# Engineering a nanobody against isochorismatase

The target was isochorismatase from Actinomycetes, possibly a single domain of it: MNSHEVIRTEVAQVLSLRPEEIGDDHNLADLGMTSMELMGLVNRWRKRGLRVSFDTLVEKPTLAAWVDHLEAVS

The starting nanobody, numbered sequentially along the chain, was: QVQLVQSGGGLVQAGGSLRLSCAASVRISSSTLMGWYRQAPGKQRELVADILGGFLTNYADSGKGRFTISRDNAKNTVYLQMNRLKPEDTAVYYCHALDLEDPEFNAWGQGTQVTVSS

Structure prediction before any mutation:
Amino acid sequence: MNSHEVIRTEVAQVLSLRPEEIGDDHNLADLGMTSMELMGLVNRWRKRGLRVSFDTLVEKPTLAAWVDHLEAVS
Amino acid sequence: QVQLVQSGGGLVQAGGSLRLSCAASVRISSSTLMGWYRQAPGKQRELVADILGGFLTNYADSGKGRFTISRDNAKNTVYLQMNRLKPEDTAVYYCHALDLEDPEFNAWGQGTQVTVSS
């Protein structure tokens, strides 16, 4: 469930964007992600058993970096 | 023990501006959620704005478009810029820090009065 396209779709959903509007290297804060939306995504991922790190996501806020992190903590 | 020291605030005419500051006694990290809350007499404390990682913000509707939260990680300080102030913004403003990875890192500032006269 942690494929690149699944994660893109989840991120797109919280941003109210189409998945194709999110490039791998776009800064997600520039696309409008809020602190509340990030906390919601992390909660969802942690409920699936992923050991998600806020520090890691915030330090490099791109889809590519988030996918890498989520795959590493699966 | 995390301590938050607030500065700024005071009396200002409607339409004016104020900048609130809140300095943490220890290093704040990317997982530290910093925020501003306010409490008017007879009302519950309410969120005004918060910020995570220096750029992930959230604003309550009451100040959206007028208030800007920002953070200087080198100074362990968060700021609230308040423009076009209205009498209904009159309240005690509190700084809050919560580390999302360390629940013992949870602190409130002492509060500062903001009074907006018409």
């Amino acid at each position: 469930m942690n494929s690149h396209e699944v994660i893109r779709t989840e991120v797109a959903q919280v941003l109210s964007l189409r998945p194709e509007e999110i490039g791998d290297d776009h800064n997600l804060a520039d696309l409008g992600m809020t602190s509340m939306e990030l906390m919601g995504l992390v909660n969802r991922w942690r409920k699936r058993g992923l050991r998600v790190s806020f520090d890691t996501l915030v330090e490099k806020p791109t889809l590519a970096a988030w996918v890498d992190h989520l795959e590493a903590v699966s | 023990q995390v301590q938050l020291v607030q500065s700024g605030g005071g009396l200002v005419q409607a339409g004016g501006s104020l900048r609130l500051s809140c300095a943490a006694s220890v290093r704040i990290s990317s997982s530290t959620l910093m925020g501003w809350y306010r409490q008017a007499p007879g009302k519950q404390r309410e969120l005004v704005a918060d910020i995570l990682g220096g750029f992930l913000t959230n604003y309550a509707d009451s100040g959206k478009g007028r208030f800007t939260i920002s953070r200087d990680n080198a100074k362990n300080t968060v700021y609230l810029q308040m423009n076009r102030l209205k009498p209904e913004d009159t309240a005690v403003y509190y700084c809050h820090a919560l580390d999302l990875e360390d629940p013992e890192f949870n602190a409130w500032g002492q509060g500062t009065q903001v009074t907006v006269s018409s």

Every structure and effect described here was predicted by computer, with nothing measured in a laboratory.

## The CDR1 and CDR3 loops

Round 1 replaced S to G at position 31, F to W at position 55 and L to F at position 100, and the variant ranked far lower than the starting template. Binder S31, in CDR1, had hydrogen-bonded to target D55. Binder F55, in CDR2, had rested against target A29, V58 and P61, and binder L100, in CDR3, against target M39 and F54. The variant could not be placed reliably, so a lost hydrogen bond and crowding by larger rings were only possible causes.

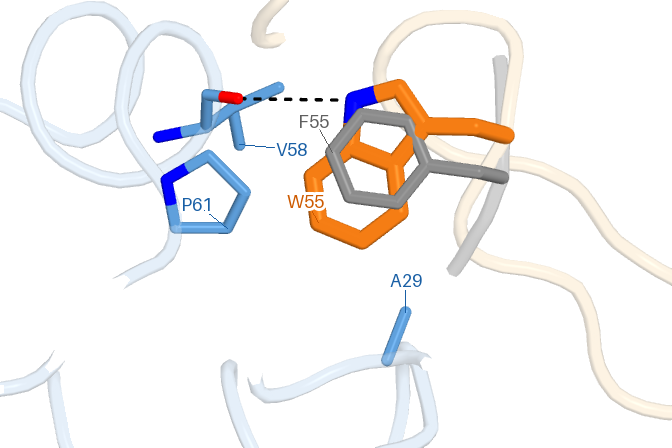
F to W at position 55, with the old side chain in gray, the new one in orange and target A29, V58 and P61 in blue. Throughout, dashed lines are the polar contacts of just the one model drawn; the text follows the consensus of the predictions, so the two can differ.

Round 2 combined S to D at position 31, L to Y at position 33 and L to Y at position 100. Predicted affinity decreased sharply, and no dependable arrangement emerged. The aspartate may have been repelled by target D55, while the tyrosines brought bulk and polar hydroxyls to sites where leucines had met the nonpolar target M39.

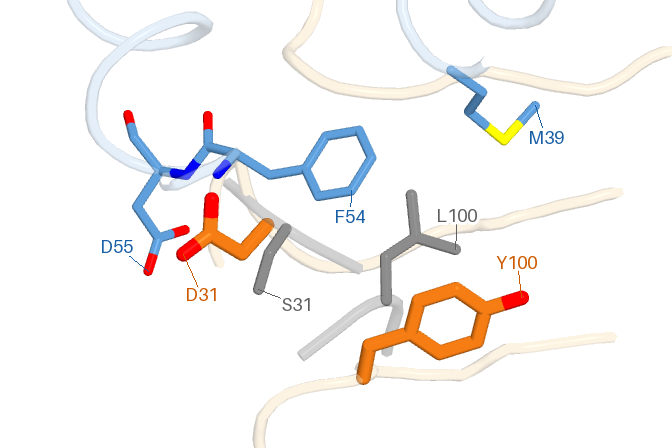
L to Y at position 100 and S to D at position 31, laid onto the template's pose beside target M39, F54 and D55.

Round 3 tried S to T at position 31, N to Q at position 58 and E to R at position 101, and came out far behind in the prediction. Binder N58 had touched target M36, and binder E101 had formed a salt bridge with target R46. Arginine would turn that attraction into repulsion, although an uncertain structure and two accompanying replacements left this explanation untested.

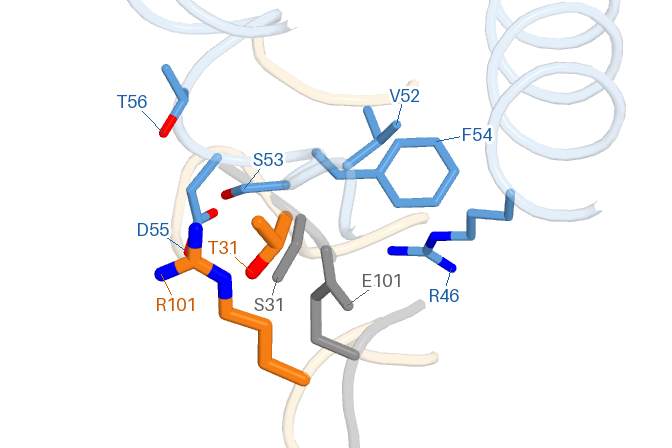
E to R at position 101 and S to T at position 31, overlaid on the template's pose near target R46, F54 and D55.

In round 4, S to N at position 29 and L to D at position 33 were predicted to destabilize the complex greatly. Binder S29 had only grazed target D55, whereas binder L33 had lain against target M39. The new contacts were unresolved, but burying a charge beside methionine would plausibly cost hydration without offering a partner in return.

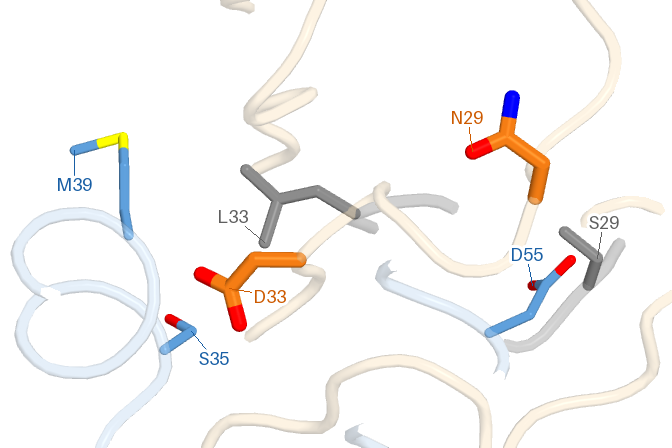
L to D at position 33 and S to N at position 29, with target S35, M39 and D55.

Round 5 paired L to V at position 100 with E to W at position 101 and ranked far lower, without a trustworthy binding geometry. Valine has less reach toward target M39 and F54. Tryptophan cannot reproduce the glutamate's salt bridge to target R46 or accept its hydrogen bond from the target F54 backbone. Either loss could have mattered.

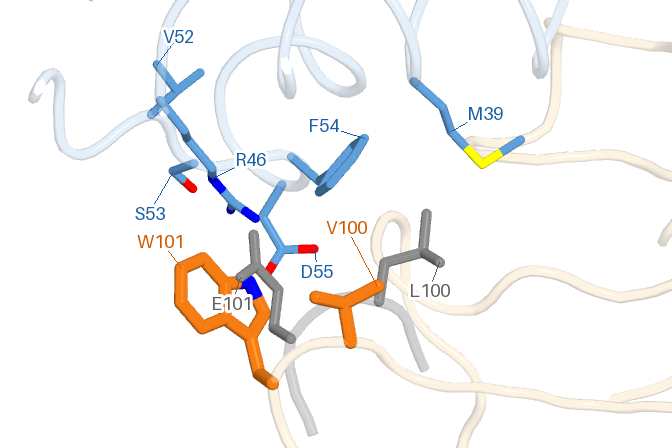
E to W at position 101 and L to V at position 100, superimposed on the template's pose with target M39, R46 and F54.

## CDR2 and the surface around target S35

Round 6 made a single replacement, D to Y at position 50, and predicted affinity decreased steeply. Binder D50 had hydrogen-bonded to target S35. Here the tyrosine alone was responsible, perhaps because its ring did not fit beside the target helix, though the modelled complex was too uncertain to show this.

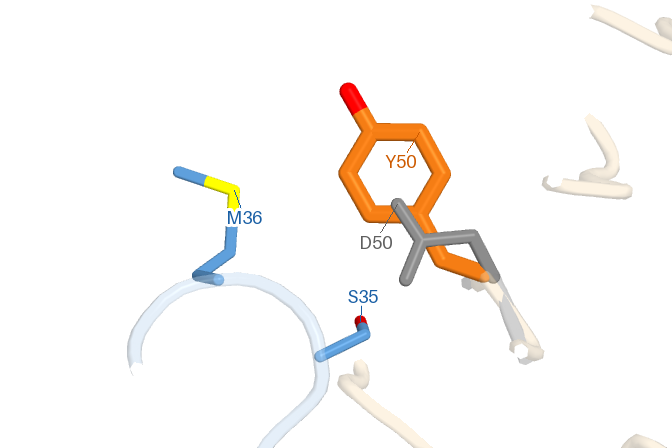
D to Y at position 50, beside target S35 and M36.

Round 7 introduced G to F at position 53 and L to A at position 56, which came out far behind in the prediction. Binder G53 had skimmed target V58, and binder L56 had nestled among target A29, M33, S35 and L38. With no reliable placement, crowding or backbone strain at position 53 could not be separated from the loss of leucine packing.

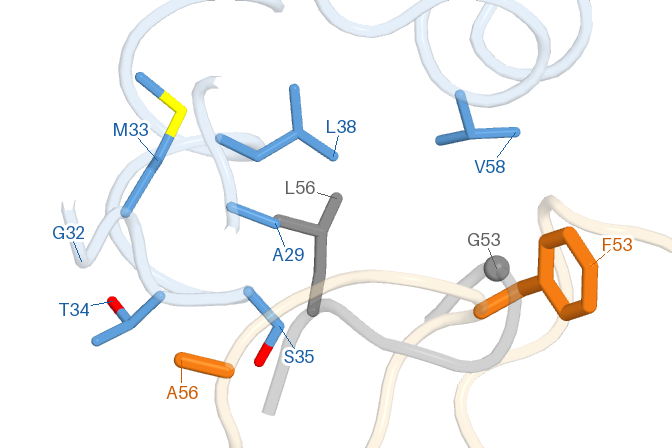
L to A at position 56 and G to F at position 53, near target A29, M33, S35, L38 and V58.

In round 8, L to G at position 56 and L to G at position 100 were predicted to stabilize the complex, and both entered the template. Binder G56 kept only a faint contact with target S35, while the neighbouring binder F55 now covered the patch that the leucine had occupied. Binder G100 gave up packing against target M39 and F54 but made a backbone hydrogen bond to target R46.

Elsewhere, binder S31 gained contact with target F54, and binder L33 with target S35 and M36. Binder S30 left target V58, and hydrogen bonds from the binder S31 backbone to target D55 and from binder D50 to target S35 disappeared. The flexible glycines may have let the loops settle differently, but neither could be credited alone.

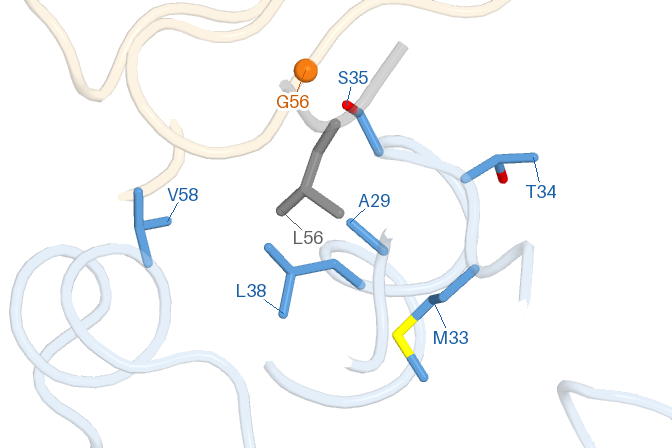
L to G at position 56, with target A29, M33, S35 and L38.

## Along the target helices carrying M39 and D55

Round 9 tested N to G at position 58 and E to T at position 101, and ranked far lower than the new template. Binder N58 had been touching target T34, whereas glycine found no lasting partner. Binder E101, despite lying near the like-charged target D55, had held a salt bridge to target R46 and hydrogen bonds to the backbone of target F54 and D55. The short, neutral threonine hardly reached these residues, which probably contributed. Binder L33 also lost target M36 and M39.

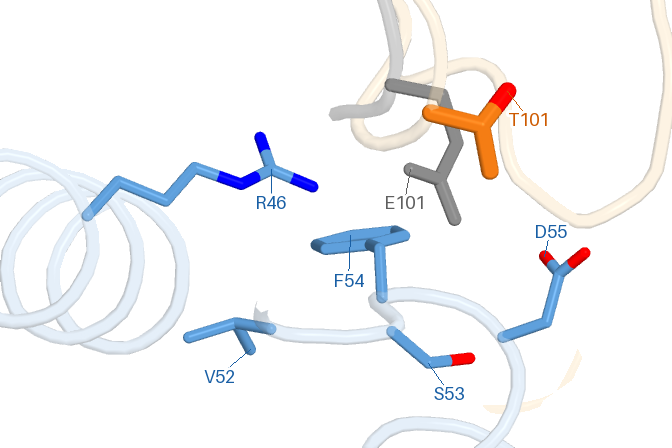
E to T at position 101, near target R46, F54 and D55.

With S to M at position 31 and G to Y at position 54, predicted affinity decreased in round 10. Binder M31 exchanged the serine's contact with target F54 for target D55, V58 and E59. Binder Y54 lay against target V58 and E59, where glycine had only brushed V58, and binder L52 also reached that valine. The added contacts did not explain the decline, although covering acidic groups without pairing them may have carried a cost.

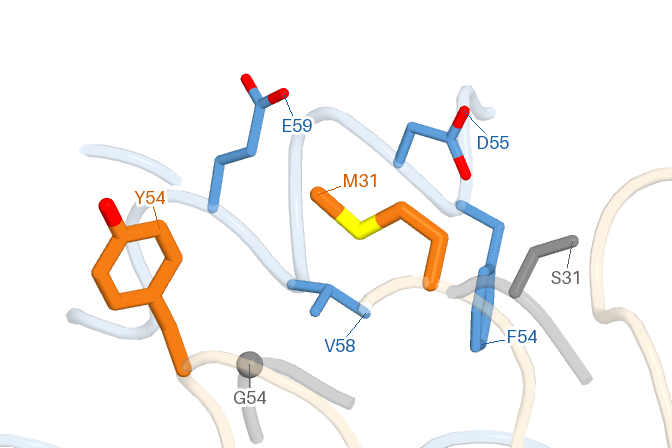
S to M at position 31 and G to Y at position 54, with target F54, D55, V58 and E59.

Round 11 brought together D to Y at position 50, L to F at position 98 and D to L at position 99. The variant came out far behind in the prediction and had no credible docked structure. Binder L98 had sat against target M36 and M39, while binder D50 and D99 had made only glancing contacts. Round 6 made the tyrosine a likely contributor, without clearing the CDR3 replacements.

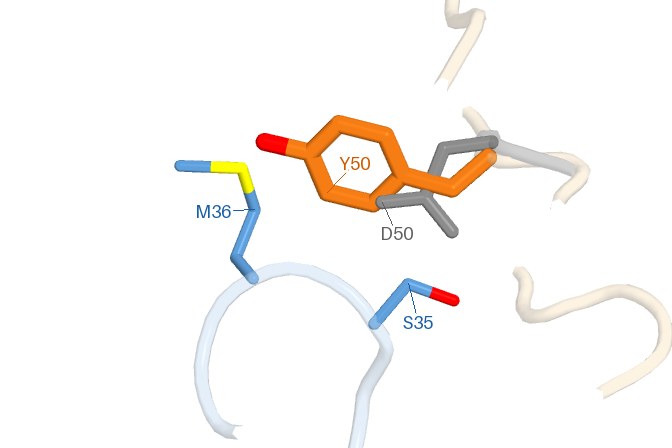
D to Y at position 50, laid onto the template's pose beside target S35 and M36.

In round 12, L to K at position 33 and G to H at position 54 were predicted to destabilize the complex severely. Binder L33 had spanned target S35, M36 and M39, a largely nonpolar surface that would probably accommodate lysine poorly. Histidine also added bulk near target V58, but the placement of both new side chains remained uncertain.

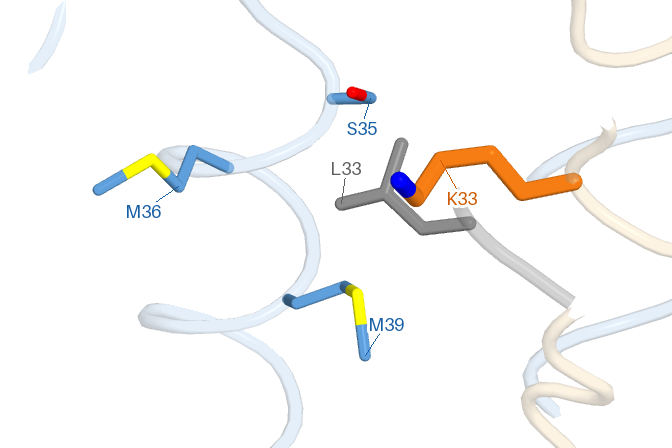
L to K at position 33, with target S35, M36 and M39.

## The target patch from A29 to P61

Round 13 comprised L to F at position 52, F to W at position 55 and G to I at position 56, and ranked far lower. Binder L52 had contacted target S35 and F54, and binder F55 had covered target A29, M33, S35, L38 and P61. Enlarging three nearby residues may have overfilled this region, although no firm structure was available to confirm it.

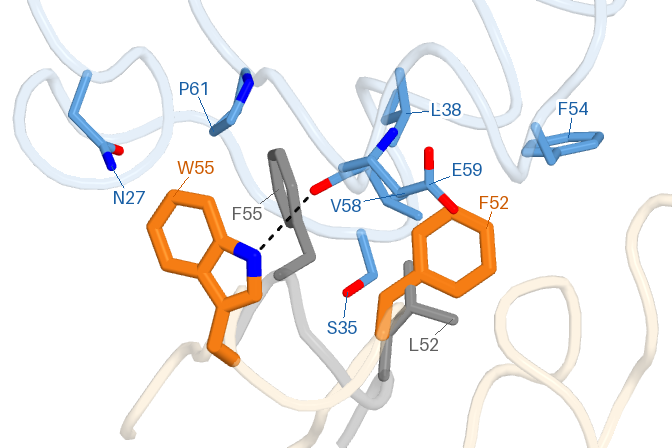
F to W at position 55 and L to F at position 52, near target S35, L38, F54 and P61.

Predicted affinity decreased greatly in round 14, after D to A at position 50 and G to I at position 54 were introduced. Binder D50 had lightly touched target S35 and M36, and binder G54 target V58. Such marginal contacts did not explain the result, and the variant's own were unresolved. The loop may have needed glycine's backbone freedom, since every variant that replaced binder G54 had fallen behind.

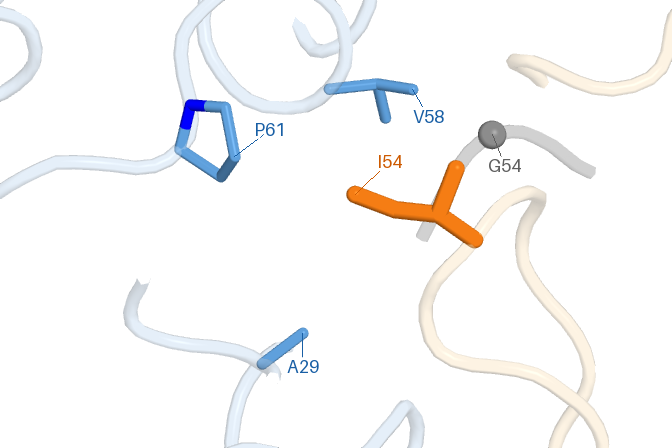
G to I at position 54, with target A29, V58 and P61.

Round 15 combined M to L at position 34, G to F at position 56 and E to D at position 101. It came out ahead in the prediction and became the template. Binder position 34 had no persistent target contact before or after. Binder F56, however, spread across target A29, M33, T34, S35, L38, V58, P61 and W66, a mostly hydrophobic patch suited to an aromatic ring. Binder D101 preserved the salt bridge and backbone hydrogen bonds, and added packing and a hydrogen bond with target S53.

The nanobody also shifted. Binder S30 and D50 gained hydrogen bonds to target D55 and S35, respectively, and binder S31 met target D55. Binder L33 and L52 drew away from target S35, and L33 from target M36 too. Both the ring and the shorter acid were plausible contributors, but their effects were not isolated.

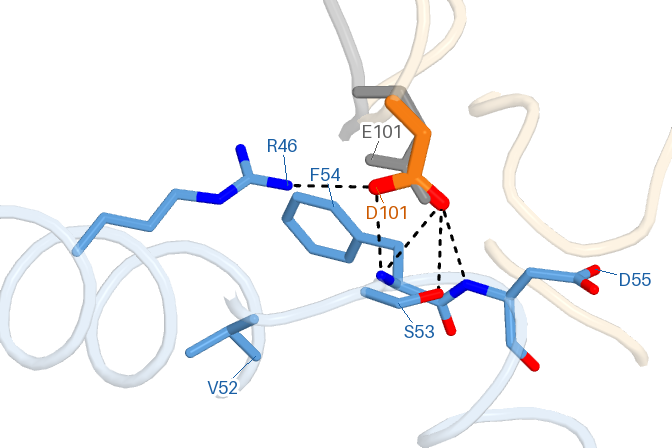
E to D at position 101, beside target R46, S53, F54 and D55.

## CDR3 and CDR2 around target M39 and S35

Round 16 changed only G to L at position 100. Predicted affinity increased, and the leucine was carried into the template. It recovered the original packing against target M39 and F54 while keeping the backbone hydrogen bond to target R46, and binder L52 gained contact with target V58. The added hydrophobic burial probably explained the gain. It also suggested that glycine at this position had not driven round 8, although the surrounding sequence had since changed.

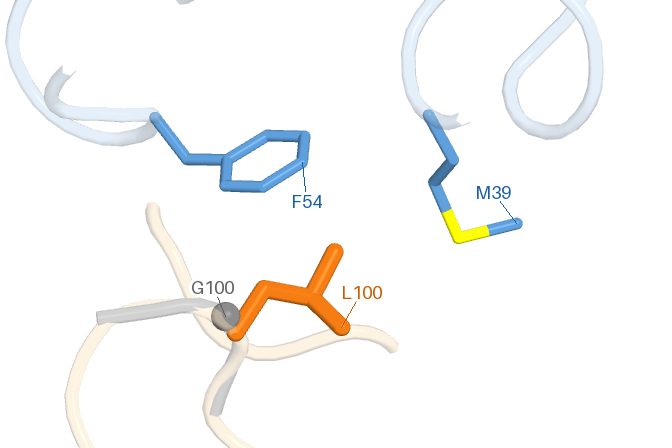
G to L at position 100, with target M39 and F54.

In round 17, F to L at position 56, T to S at position 57 and L to F at position 100 were predicted to destabilize the complex strongly. Binder L56 retained target A29, M33, S35 and L38 but missed T34, V58, P61 and W66. Binder S57 lost the main-chain hydrogen bond that threonine had made with target S35. Binder F100 still met target M39 and F54 but lost its backbone bond to target R46, and binder D101 lost its bond to target S53. New contacts, including binder F55 against target V58, apparently did not compensate.

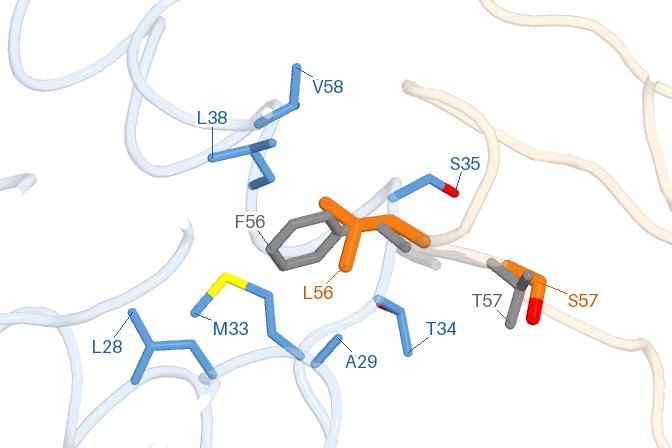
F to L at position 56 and T to S at position 57, near target A29, M33, T34, S35, L38 and V58.

## The interface as a whole

The best design came from round 16 and ranked far higher than the start, with a confidently predicted interface. Its net replacements were M to L at position 34, L to F at position 56 and E to D at position 101.

Its sequence was: QVQLVQSGGGLVQAGGSLRLSCAASVRISSSTLLGWYRQAPGKQRELVADILGGFFTNYADSGKGRFTISRDNAKNTVYLQMNRLKPEDTAVYYCHALDLDDPEFNAWGQGTQVTVSS

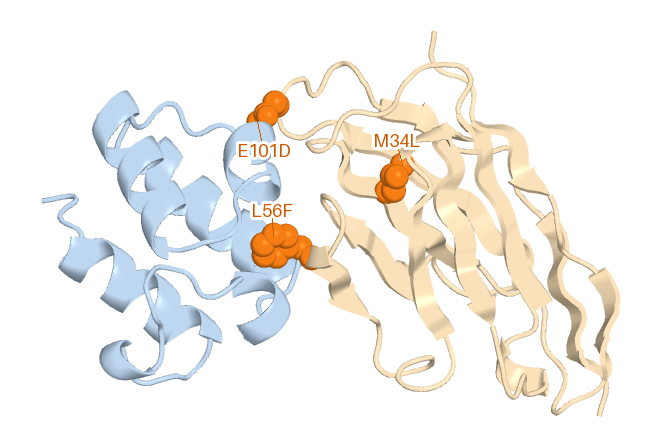
The whole final complex, with the target in pale blue, the binder in pale orange and side chains that differ from the start as orange spheres.

The predictions favored a binder with phenylalanine at position 56, covering the target patch that included A29, L38, P61 and W66, and leucine at position 100, against target M39 and F54. They also favored an acid at position 101, paired with target R46 and the nearby backbone. Of these, only the leucine's benefit was shown by a single replacement.

Binder L33 and L52 supplied further nonpolar packing. Small polar residues completed the interface: binder S30 and S31 near target D55, binder D50 and the T57 backbone bonded to target S35, and binder N58 against target M36.

The predictions most directly disfavored tyrosine at binder position 50. Combined replacements also argued against charge at position 33, large side chains at glycines 53 and 54, tryptophan at position 55, aromatic rings at position 100 and loss of the negative charge at position 101.